The target is a bacterial protein containing an AB hydrolase-1 domain. Its binding site takes in a stretch of strand and the loop after it, nearby hydrophobic side chains, a helix end and a separate loop.

Target sequence: MVSPDPNSPRAACPEPSEVDEAARRDAEVYDWDWAVLPEGSVSSRFPAPSGNLAMVTMGKPENPRVVLVPGATGSKEDFALMMPEIAEAGYFVLSYDIAGQYESAGAGPENLVPPRPHYDYGLFVDDFVAVLDAGNGPAHVVGYSFAAILAQIAYSQRPELFRSLTLLSCRPSRGLASRVSAGSGGSAGTRTAASAPPHDLGHPT

The starting antibody Fv: VH: EVQLQQSGAELVRAGSSVKMSCKASGYDFTTYFMNWVKQRPGQGLEWIGYILQIFANIKYNEKFKGKTTLTVDKSSSTAYMQLRSLTSEDSAVYFCARQLRRSPAIYFDYWGQGTTLTVSS VL: DIQMTQTTSSLSASLGDRVTISCRASQDIKKRLNWYQQKPDGTVKLLIYYTDYLQSGVPSRFSGSGSGTDYSLTISNLEQEDIATYFCQQFYRGSATFGGGTKLEIK

The predicted pose of the binder on its target:
């Protein structure tokens, strides 16, 4: 089966000023009754190791999965425009807010067994692995920015959970595509924030 | 409050099939694994398998493949287990149990009251 | 399959006693060991998960310990309501296995 192509021509990566203007326009258009998520999507809460993660899905659960993971400052809604096309292509597509962000604000290190004092890569990777491992087979994974790091670590630990892996890095002068490196999968986790909520978990690299 | 309400006792003839239910309330039924457990009279507990609706993930203990079918009805938050080709060895109490996963821990935090199945010749 | 063995199938003890129930795994289960209580009426509830974490609402006289292949459940200050059968359970590598159970009676 042909996976989402990790070697495709670069995905569009808007310039920083274009992103700022688009975000401003979106905020001006939206009110309390906005429709960020596509028609036909299903919202749910997935019980991951760090707590309940806000999740959105589209398509038939029996179809091959596509898991789209947002960057540290992004949300599951970042993929709203592409999810209908992926679902129509015969996939079960999903995304979720990472622990501590947006509608996953209740997930955190205090919920782990054993509890941990701080957010770290291990927390996010364990949640991600739990989402992948809950499916009925390996998944196509798209990791954006910070999530690309999580996906590489998860791939090094559990390669059998991946049908394909696409790494997106939003660099202004280059495309967003990148490839999984054999040497990058064994990275030791590092703490991303010592004592603060994860609302701004930067790019540790 | 999480509750798992199982269907009532069944008395069925050998060779037939039975389908029992487990109605969940108090949580998002679709994103938690539902497990089934068999207990024969005077014996221990035996894991049958699980089902997770949101990802269409079903796993059976190899011993129960071919004997059992696990399904769910999302609209009524109800899990079902069907047993086929019944024999006296199938006479048991059957439990449903909700699985909670706090990696690395996986455990059954809420149990139904059990359904007693008696298979007669 | 990982086999779980509770060699003591039945125990008698007096009210106020401290009792220990043992459970052995056929291989290292990395502390992924849970304890369940089945009352005489057949109802089952979780007591302890991940070796030694107490489930909400369970009395503190229950405790767990162990590592590797050897695990135990301890009940201090035994009470009448503790008459039950106690099952250990592993859930490691995607499948669950229960011990044979230890029935606790008050003499």
């Amino acid at each position: 089966m042909v996976s989402p192509d990790p070697n495709s021509p670069r995905a569009a990566c808007p310039e920083p000023s274009e992103v700022d203007e688009a975000a401003r326009r979106d905020a001006e258009v939206y009110d309390w009754d906005w429709a960020v998520l596509p028609e036909g999507s299903v919202s749910s809460r997935f019980p991951a190791p760090s707590g309940n993660l806000a999740m959105v899905t589209m398509g038939k659960p029996e179809n091959p999965r596509v898991v789209l993971v947002p960057g540290a400052t992004g949300s599951k809604e970042d993929f709203a425009l592409m999810m209908p096309e992926i679902a129509e292509a015969g996939y079960f597509v999903l995304s979720y807010d990472i622990a501590g962000q947006y509608e996953s604000a209740g997930a955190g290190p205090e919920n782990l067994v054993p509890p941990r004092p701080h957010y770290d890569y291990g927390l996010f990777v364990d949640d991600f692995v739990a989402v992948l491992d809950a499916g009925n087979g390996p998944a196509h994974v798209v990791g954006y920015s910070f999530a690309a790091i999580l996906a590489q670590i998860a791939y090094s630990q559990r390669p059998e959970l991946f049908r394909s892996l696409t790494l997106l890095s939003c660099r202004p002068s280059r495309g967003l595509a990148s490839r999984v490196s054999a040497g990058s999968g064994g990275s030791a986790g590092t703490r991303t924030a010592a004592s603060a909520p994860p609302h701004d978990l930067g790019h540790p690299t | 409050e999480v509750q798992l309400q199982q269907s009532g006792a069944e008395l069925v003839r050998a060779g037939s099939s039975v389908k029992m239910s487990c109605k969940a309330s108090g949580y998002d039924f679709t994103t938690y694994f539902m497990n089934w457990v068999k207990q024969r009279p005077g014996q221990g507990l035996e894991w049958i398998g699980y089902i997770l609706q949101i990802f269409a993930n079903i796993k059976y203990n190899e011993k129960f493949k071919g004997k059992t079918t696990l399904t769910v009805d999302k609209s009524s938050s109800t899990a079902y287990m069907q047993l086929r080709s019944l024999t006296s060895e199938d006479s048991a109490v059957y439990f449903c149990a909700r699985q909670l996963r706090r990696s690395p821990a996986i455990y059954f935090d809420y149990w139904g009251q059990g359904t007693t199945l008696t298979v007669s010749s | 399959d990982i086999q779980m063995t509770q060699t003591t199938s039945s125990l008698s003890a007096s009210l106020g006693d401290r009792v220990t129930i043992s459970c052995r795994a056929s291989q290292d289960i990395k502390k992924r060991l849970n304890w369940y209580q089945q009352k005489p009426d057949g109802t089952v509830k979780l007591l302890i998960y991940y070796t030694d974490y107490l489930q909400s609402g369970v009395p503190s006289r229950f405790s767990g310990s162990g590592s590797g292949t050897d695990y135990s459940l301890t009940i201090s200050n035994l009470e009448q309501e503790d008459i039950a059968t106690y099952f250990c359970q592993q859930f490691y590598r995607g499948s669950a296995t229960f011990g044979g159970g230890t029935k606790l009676e008050i003499k």

Residues are numbered sequentially along each chain, not by an antibody scheme. All structures and binding predictions here came from computation, not measurement.

At the start, the heavy-chain CDR-H1 lay along target Arg45 and Pro47. In CDR-H2, heavy-chain Phe55 sat against target Phe46, Met55, Phe92 and Leu94, while its neighbours hydrogen-bonded to target Ala134, Gly135 and Asn136. CDR-H3 reached target Pro49 and Asp133, and three light-chain tyrosines gathered around target Val113.

The first variant combined heavy-chain T31V and I106G, and the modelled interface deteriorated sharply. Heavy-chain Thr31 had hydrogen-bonded to the backbone of target Arg45, and valine has no hydroxyl to offer. Heavy-chain Ile106 had no lasting target contact, though glycine there may have loosened CDR-H3. The model could not place the variant reliably, and neither change could be singled out.

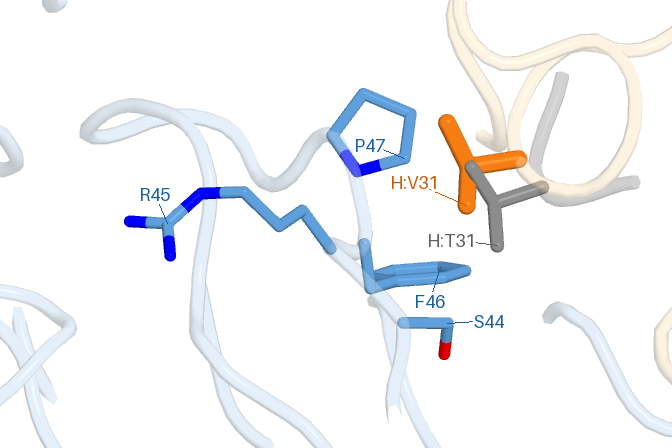
Heavy-chain T31V overlaid on the earlier pose near target Ser44 to Pro47, with the old side chain gray, the new one orange and the target blue. Here and below, any dashes link polar atoms that lie close in one sampled model; the discussion ignores those that don't recur across predictions.

With heavy-chain A56L and light-chain Y50I, the antibody was predicted to bind far more weakly. Heavy-chain Ala56 had fitted against target Pro61 and Glu62, its backbone bonded to Asn136, so leucine may have been too bulky. Light-chain Tyr50 gave up the ring that had rested on target Val113. No dependable pose emerged to test either idea.

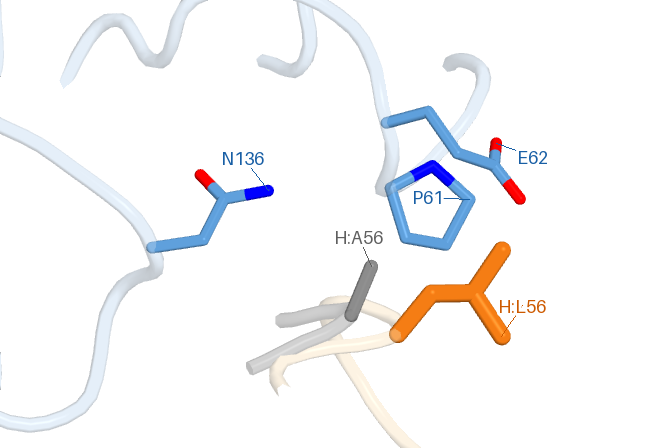
Heavy-chain A56L overlaid on the earlier pose, with target Pro61, Glu62 and Asn136.

Heavy-chain Y32K with light-chain Y49R was much less likely to bind, by the model. The two tyrosines had covered target Pro47 and Val113, respectively. Flexible, charged side chains are plausibly poor substitutes against such nonpolar partners, although their new positions remained uncertain.

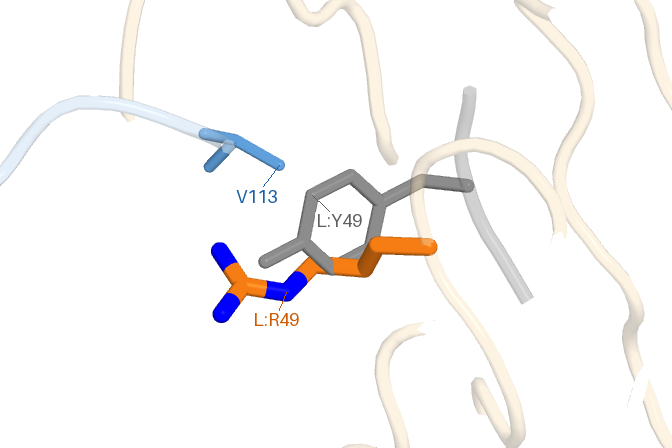
Light-chain Y49R beside target Val113.

Next came heavy-chain I54R and S103G, a pair predicted to weaken binding greatly. Heavy-chain Ile54 had leaned on target Thr57, and heavy-chain Ser103 on target Pro49. A long, charged arginine beside the hydrophobic patch or added flexibility in CDR-H3 could explain why no clear pose formed.

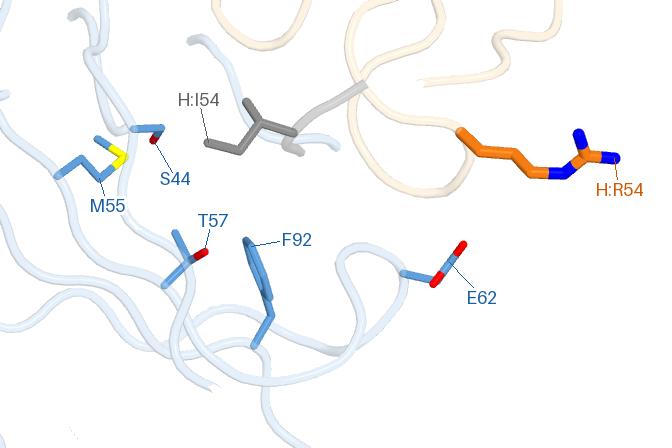
Heavy-chain I54R overlaid on the earlier pose, with target Ser44, Met55, Thr57, Glu62 and Phe92.

When heavy-chain T31V, Q53D and R101E were made together, the modelled interaction got much weaker. Heavy-chain Gln53 had only grazed target Pro61, but heavy-chain Arg101 had contacted target Ala130 and formed a salt bridge with Asp133. Reversing that charge while removing the threonine hydroxyl may have cost too much in this background. The pose was unresolved, and the starting design remained the running best.

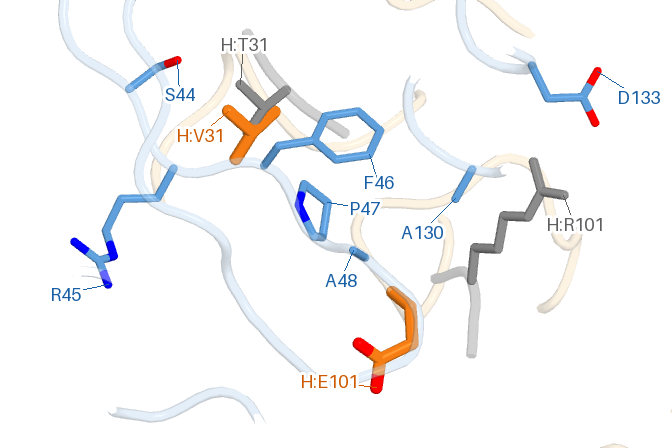
Heavy-chain R101E and T31V overlaid on the earlier pose, with target Ser44 to Ala48, Ala130 and Asp133.

Heavy-chain D28E, F33W and S103D followed, and the modelled interface improved greatly. Heavy-chain Asp28 had scarcely reached target Ser44 and Arg45; glutamate, one carbon longer, lay against both and hydrogen-bonded to the Arg45 backbone. The larger ring of heavy-chain Trp33 kept target Ala134 and added Phe46. Heavy-chain Asp103 stayed on target Pro49, though near the like charge of target Asp126, and heavy-chain Phe55 gained a backbone hydrogen bond to target Asn136. Extra reach probably helped, but no single change could take the credit. All three entered the running best.

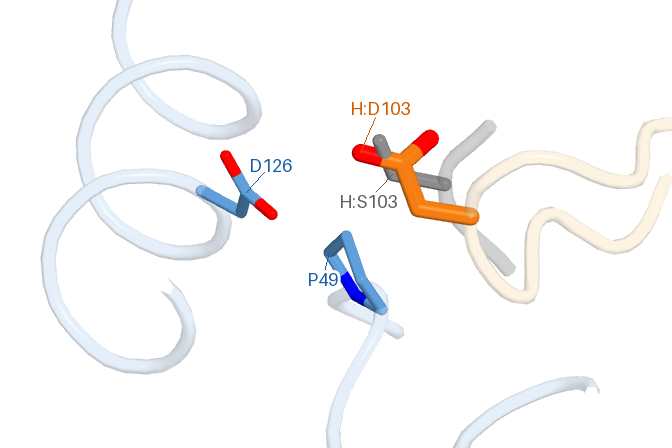
Heavy-chain S103D with target Pro49 and Asp126.

On that background, heavy-chain T31V and Q53D were predicted to strengthen binding. Heavy-chain Val31 lost the threonine's contacts with target Arg45, but kept Phe46 and added Pro47, both suitable partners for a nonpolar side chain. Heavy-chain Asp53 made no persistent contact. Heavy-chain Glu28 stopped packing against target Arg45 yet still bonded to its backbone, perhaps making the threonine hydroxyl dispensable. Both changes, previously seen only in weaker combinations, were carried forward.

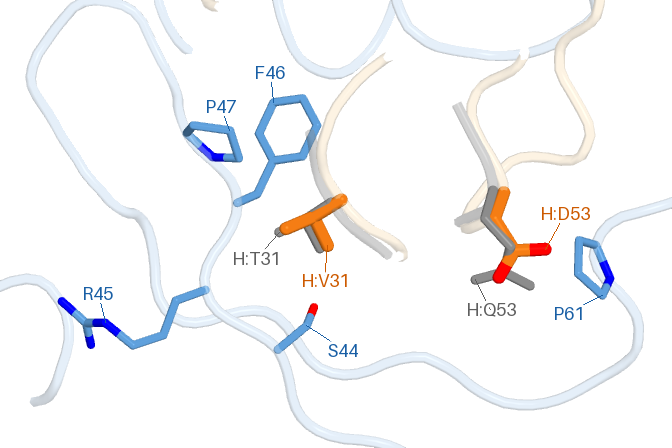
Heavy-chain T31V and Q53D with target Ser44 to Pro47 and Pro61.

The variant with heavy-chain I54S, R101M and R102H was far less likely to bind, by the model, than the running best. Heavy-chain Ile54 had been brushing the edge of the hydrophobic patch, heavy-chain Arg101 pairing with target Asp133, and heavy-chain Arg102 resting on target Val113. One greasy side chain and two positive charges went at once, and with no trustworthy pose their effects could not be separated.

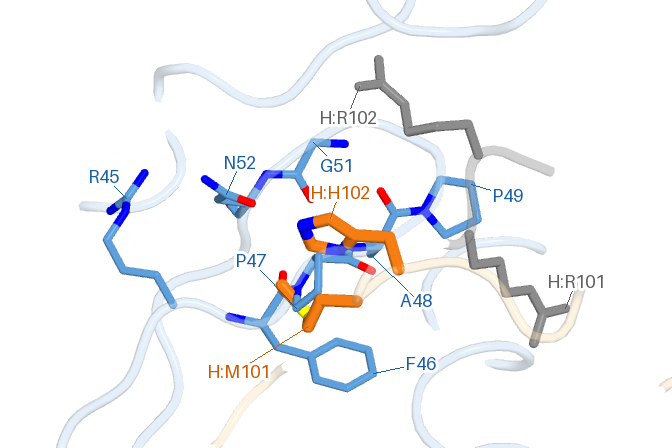
Heavy-chain R102H and R101M overlaid on the earlier pose, with target Arg45 to Pro49, Gly51 and Asn52.

Heavy-chain E28S plus F55S made the modelled interaction much weaker. Heavy-chain Phe55 had nestled among target Phe46, Met55, Arg65, Phe92, Leu94, Ala134 and Gly135, a space serine could hardly fill. The other serine was probably too short to reach the target Arg45 backbone as heavy-chain Glu28 had. The model found no convincing arrangement.

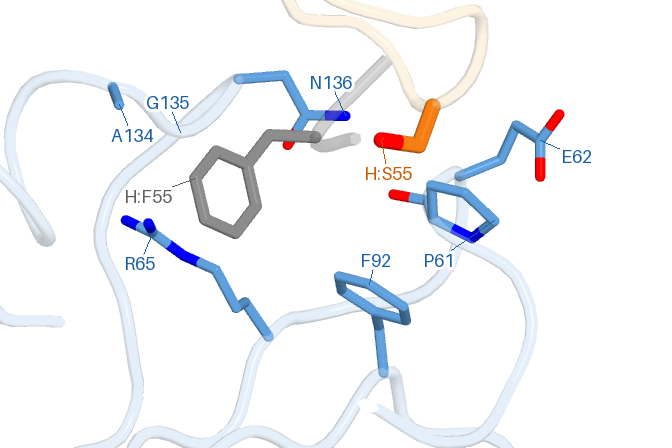
Heavy-chain F55S overlaid on the earlier pose, with target Pro61, Glu62, Arg65, Phe92 and Ala134 to Asn136.

A variant carrying heavy-chain Y32L, W33F and F55L was predicted to bind far more weakly. The original rings had covered target Pro47, Phe46 and Ala134, and the broad patch around Phe92. Every replacement was hydrophobic but smaller, and the pose became uncertain, suggesting that size and shape mattered as well as greasiness.

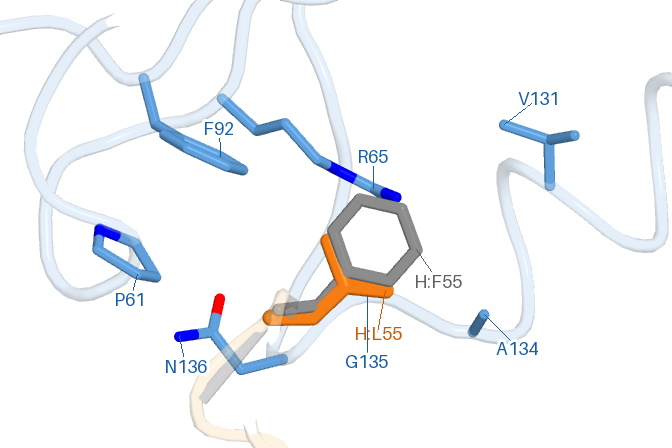
Heavy-chain F55L overlaid on the earlier pose, with target Pro61, Arg65, Phe92, Val131 and Ala134 to Asn136.

After heavy-chain Y32D and R101L, the modelled interface deteriorated severely. Aspartate replaced the ring over target Pro47, and leucine could not keep the salt bridge to target Asp133. No reliable pose remained. Every variant lacking heavy-chain Tyr32 had fared badly, though always with other changes present.

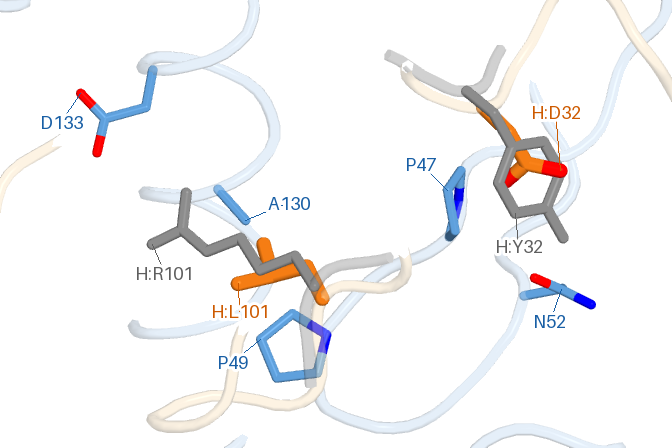
Heavy-chain R101L and Y32D with target Pro47, Pro49, Asn52, Ala130 and Asp133.

Heavy-chain E28Q and I54V were predicted to weaken binding substantially. The pose shifted, and heavy-chain Gln28 only skimmed target Arg45, without the glutamate's backbone hydrogen bond or its contact with target Ser44. Heavy-chain Val54 brushed just target Met55 and Phe92. Since glutamine is about as long as glutamate, the charge may have mattered, although the shorter valine could also have contributed.

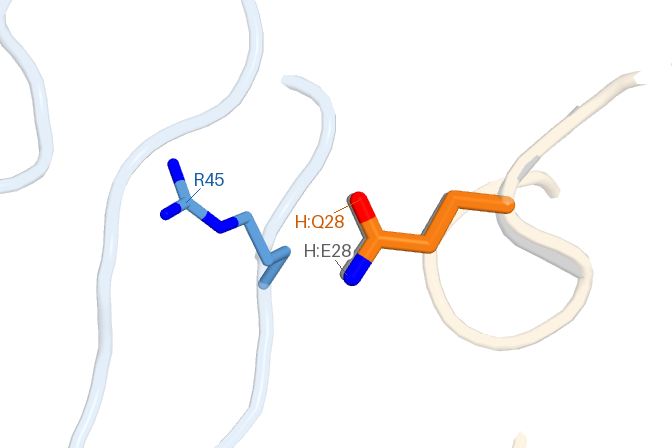
Heavy-chain E28Q near target Arg45, with the earlier binder overlaid on the new pose.

Heavy-chain I54L with light-chain F91I left predicted binding essentially unchanged. Heavy-chain Leu54 traded several glancing contacts for a firmer one with target Phe46, while heavy-chain Val31 lost its own contact there, so the two may have cancelled. Heavy-chain Arg101 added packing on target Asp133, and light-chain position 91 had no regular target contact before or after. Neither change was kept.

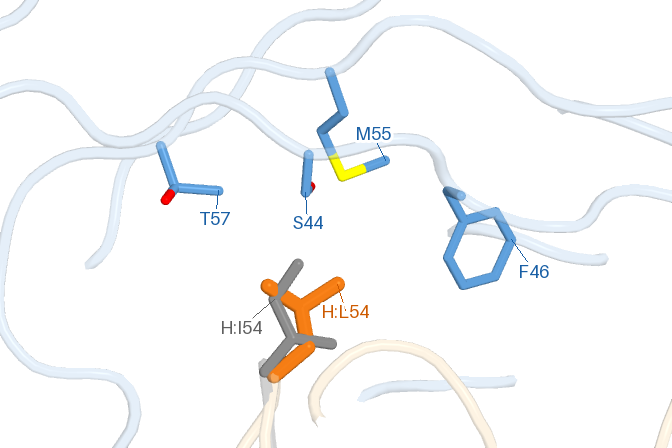
Heavy-chain I54L with target Ser44, Phe46, Met55 and Thr57.

With heavy-chain R101E and P104K, the antibody was predicted to bind more tightly. Heavy-chain Glu101 gave up target Ala130 and the Asp133 salt bridge, and only grazed target Pro47 to Pro49. Heavy-chain Pro104 had lightly touched target Val113, whereas the lysine sat near the like charge of target Arg116. Neither looked favorable in itself, but heavy-chain Asp103 exchanged its packing on target Pro49 for a backbone-to-backbone hydrogen bond, met target Leu112 and bonded to the Val113 backbone. Removing the proline may have let CDR-H3 settle differently. The salt bridge was evidently dispensable here, and both changes joined the running best.

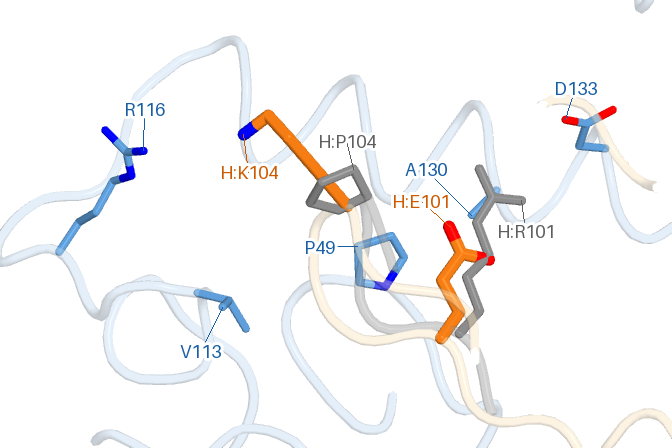
Heavy-chain R101E and P104K with target Pro49, Val113, Arg116, Ala130 and Asp133.

Heavy-chain F29I with light-chain T51A made the modelled interaction weaker. Neither position held a target contact before or after, yet heavy-chain Glu28 lost target Ser44 and Arg45, and heavy-chain Val31 lost target Phe46. Phenylalanine at this position commonly supports CDR-H1 from within, so replacing it may have displaced its neighbours. These changes were dropped.

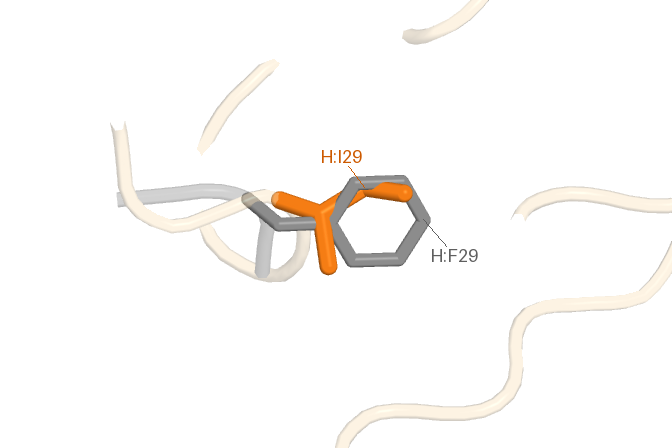
Heavy-chain F29I, with no target residue close enough to be drawn.

The best design overall carried heavy-chain D28E, T31V, F33W, Q53D, R101E, S103D and P104K, with the light chain unchanged. It had a confidently modelled interface and was predicted to bind far more tightly than the start.

Final design: VH: EVQLQQSGAELVRAGSSVKMSCKASGYEFTVYWMNWVKQRPGQGLEWIGYILDIFANIKYNEKFKGKTTLTVDKSSSTAYMQLRSLTSEDSAVYFCARQLERDKAIYFDYWGQGTTLTVSS VL: DIQMTQTTSSLSASLGDRVTISCRASQDIKKRLNWYQQKPDGTVKLLIYYTDYLQSGVPSRFSGSGSGTDYSLTISNLEQEDIATYFCQQFYRGSATFGGGTKLEIK

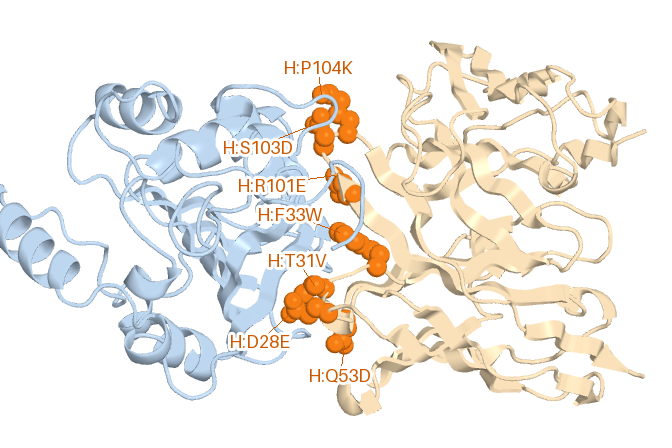
The final complex, with the target pale blue, the binder pale orange and the changed side chains as orange spheres.

For this target, the predictions favor an aromatic ring at heavy-chain position 55, filling the patch around target Phe46, Met55, Phe92 and Leu94. Beside it, small heavy-chain Ala56 and polar Asn57 supply hydrogen bonds along target Ala134 to Asn136, and heavy-chain position 54 takes isoleucine or leucine. In CDR-H1, they favor Glu28 reaching the target Arg45 backbone, Val31 and Tyr32 over target Pro47, and Trp33 on target Ala134, with heavy-chain Phe29 retained as a likely support. Heavy-chain Asp103 links target Pro49 and Val113 through hydrogen bonds, while light-chain Tyr50 and Tyr53 cover that same valine.

The predictions argue against shrinking the contacting rings or replacing them with charges, swapping out heavy-chain Glu28, and putting glycine into CDR-H3. Because changes always came in groups, these preferences are inferences, and a change that fared badly in one background could still belong in another.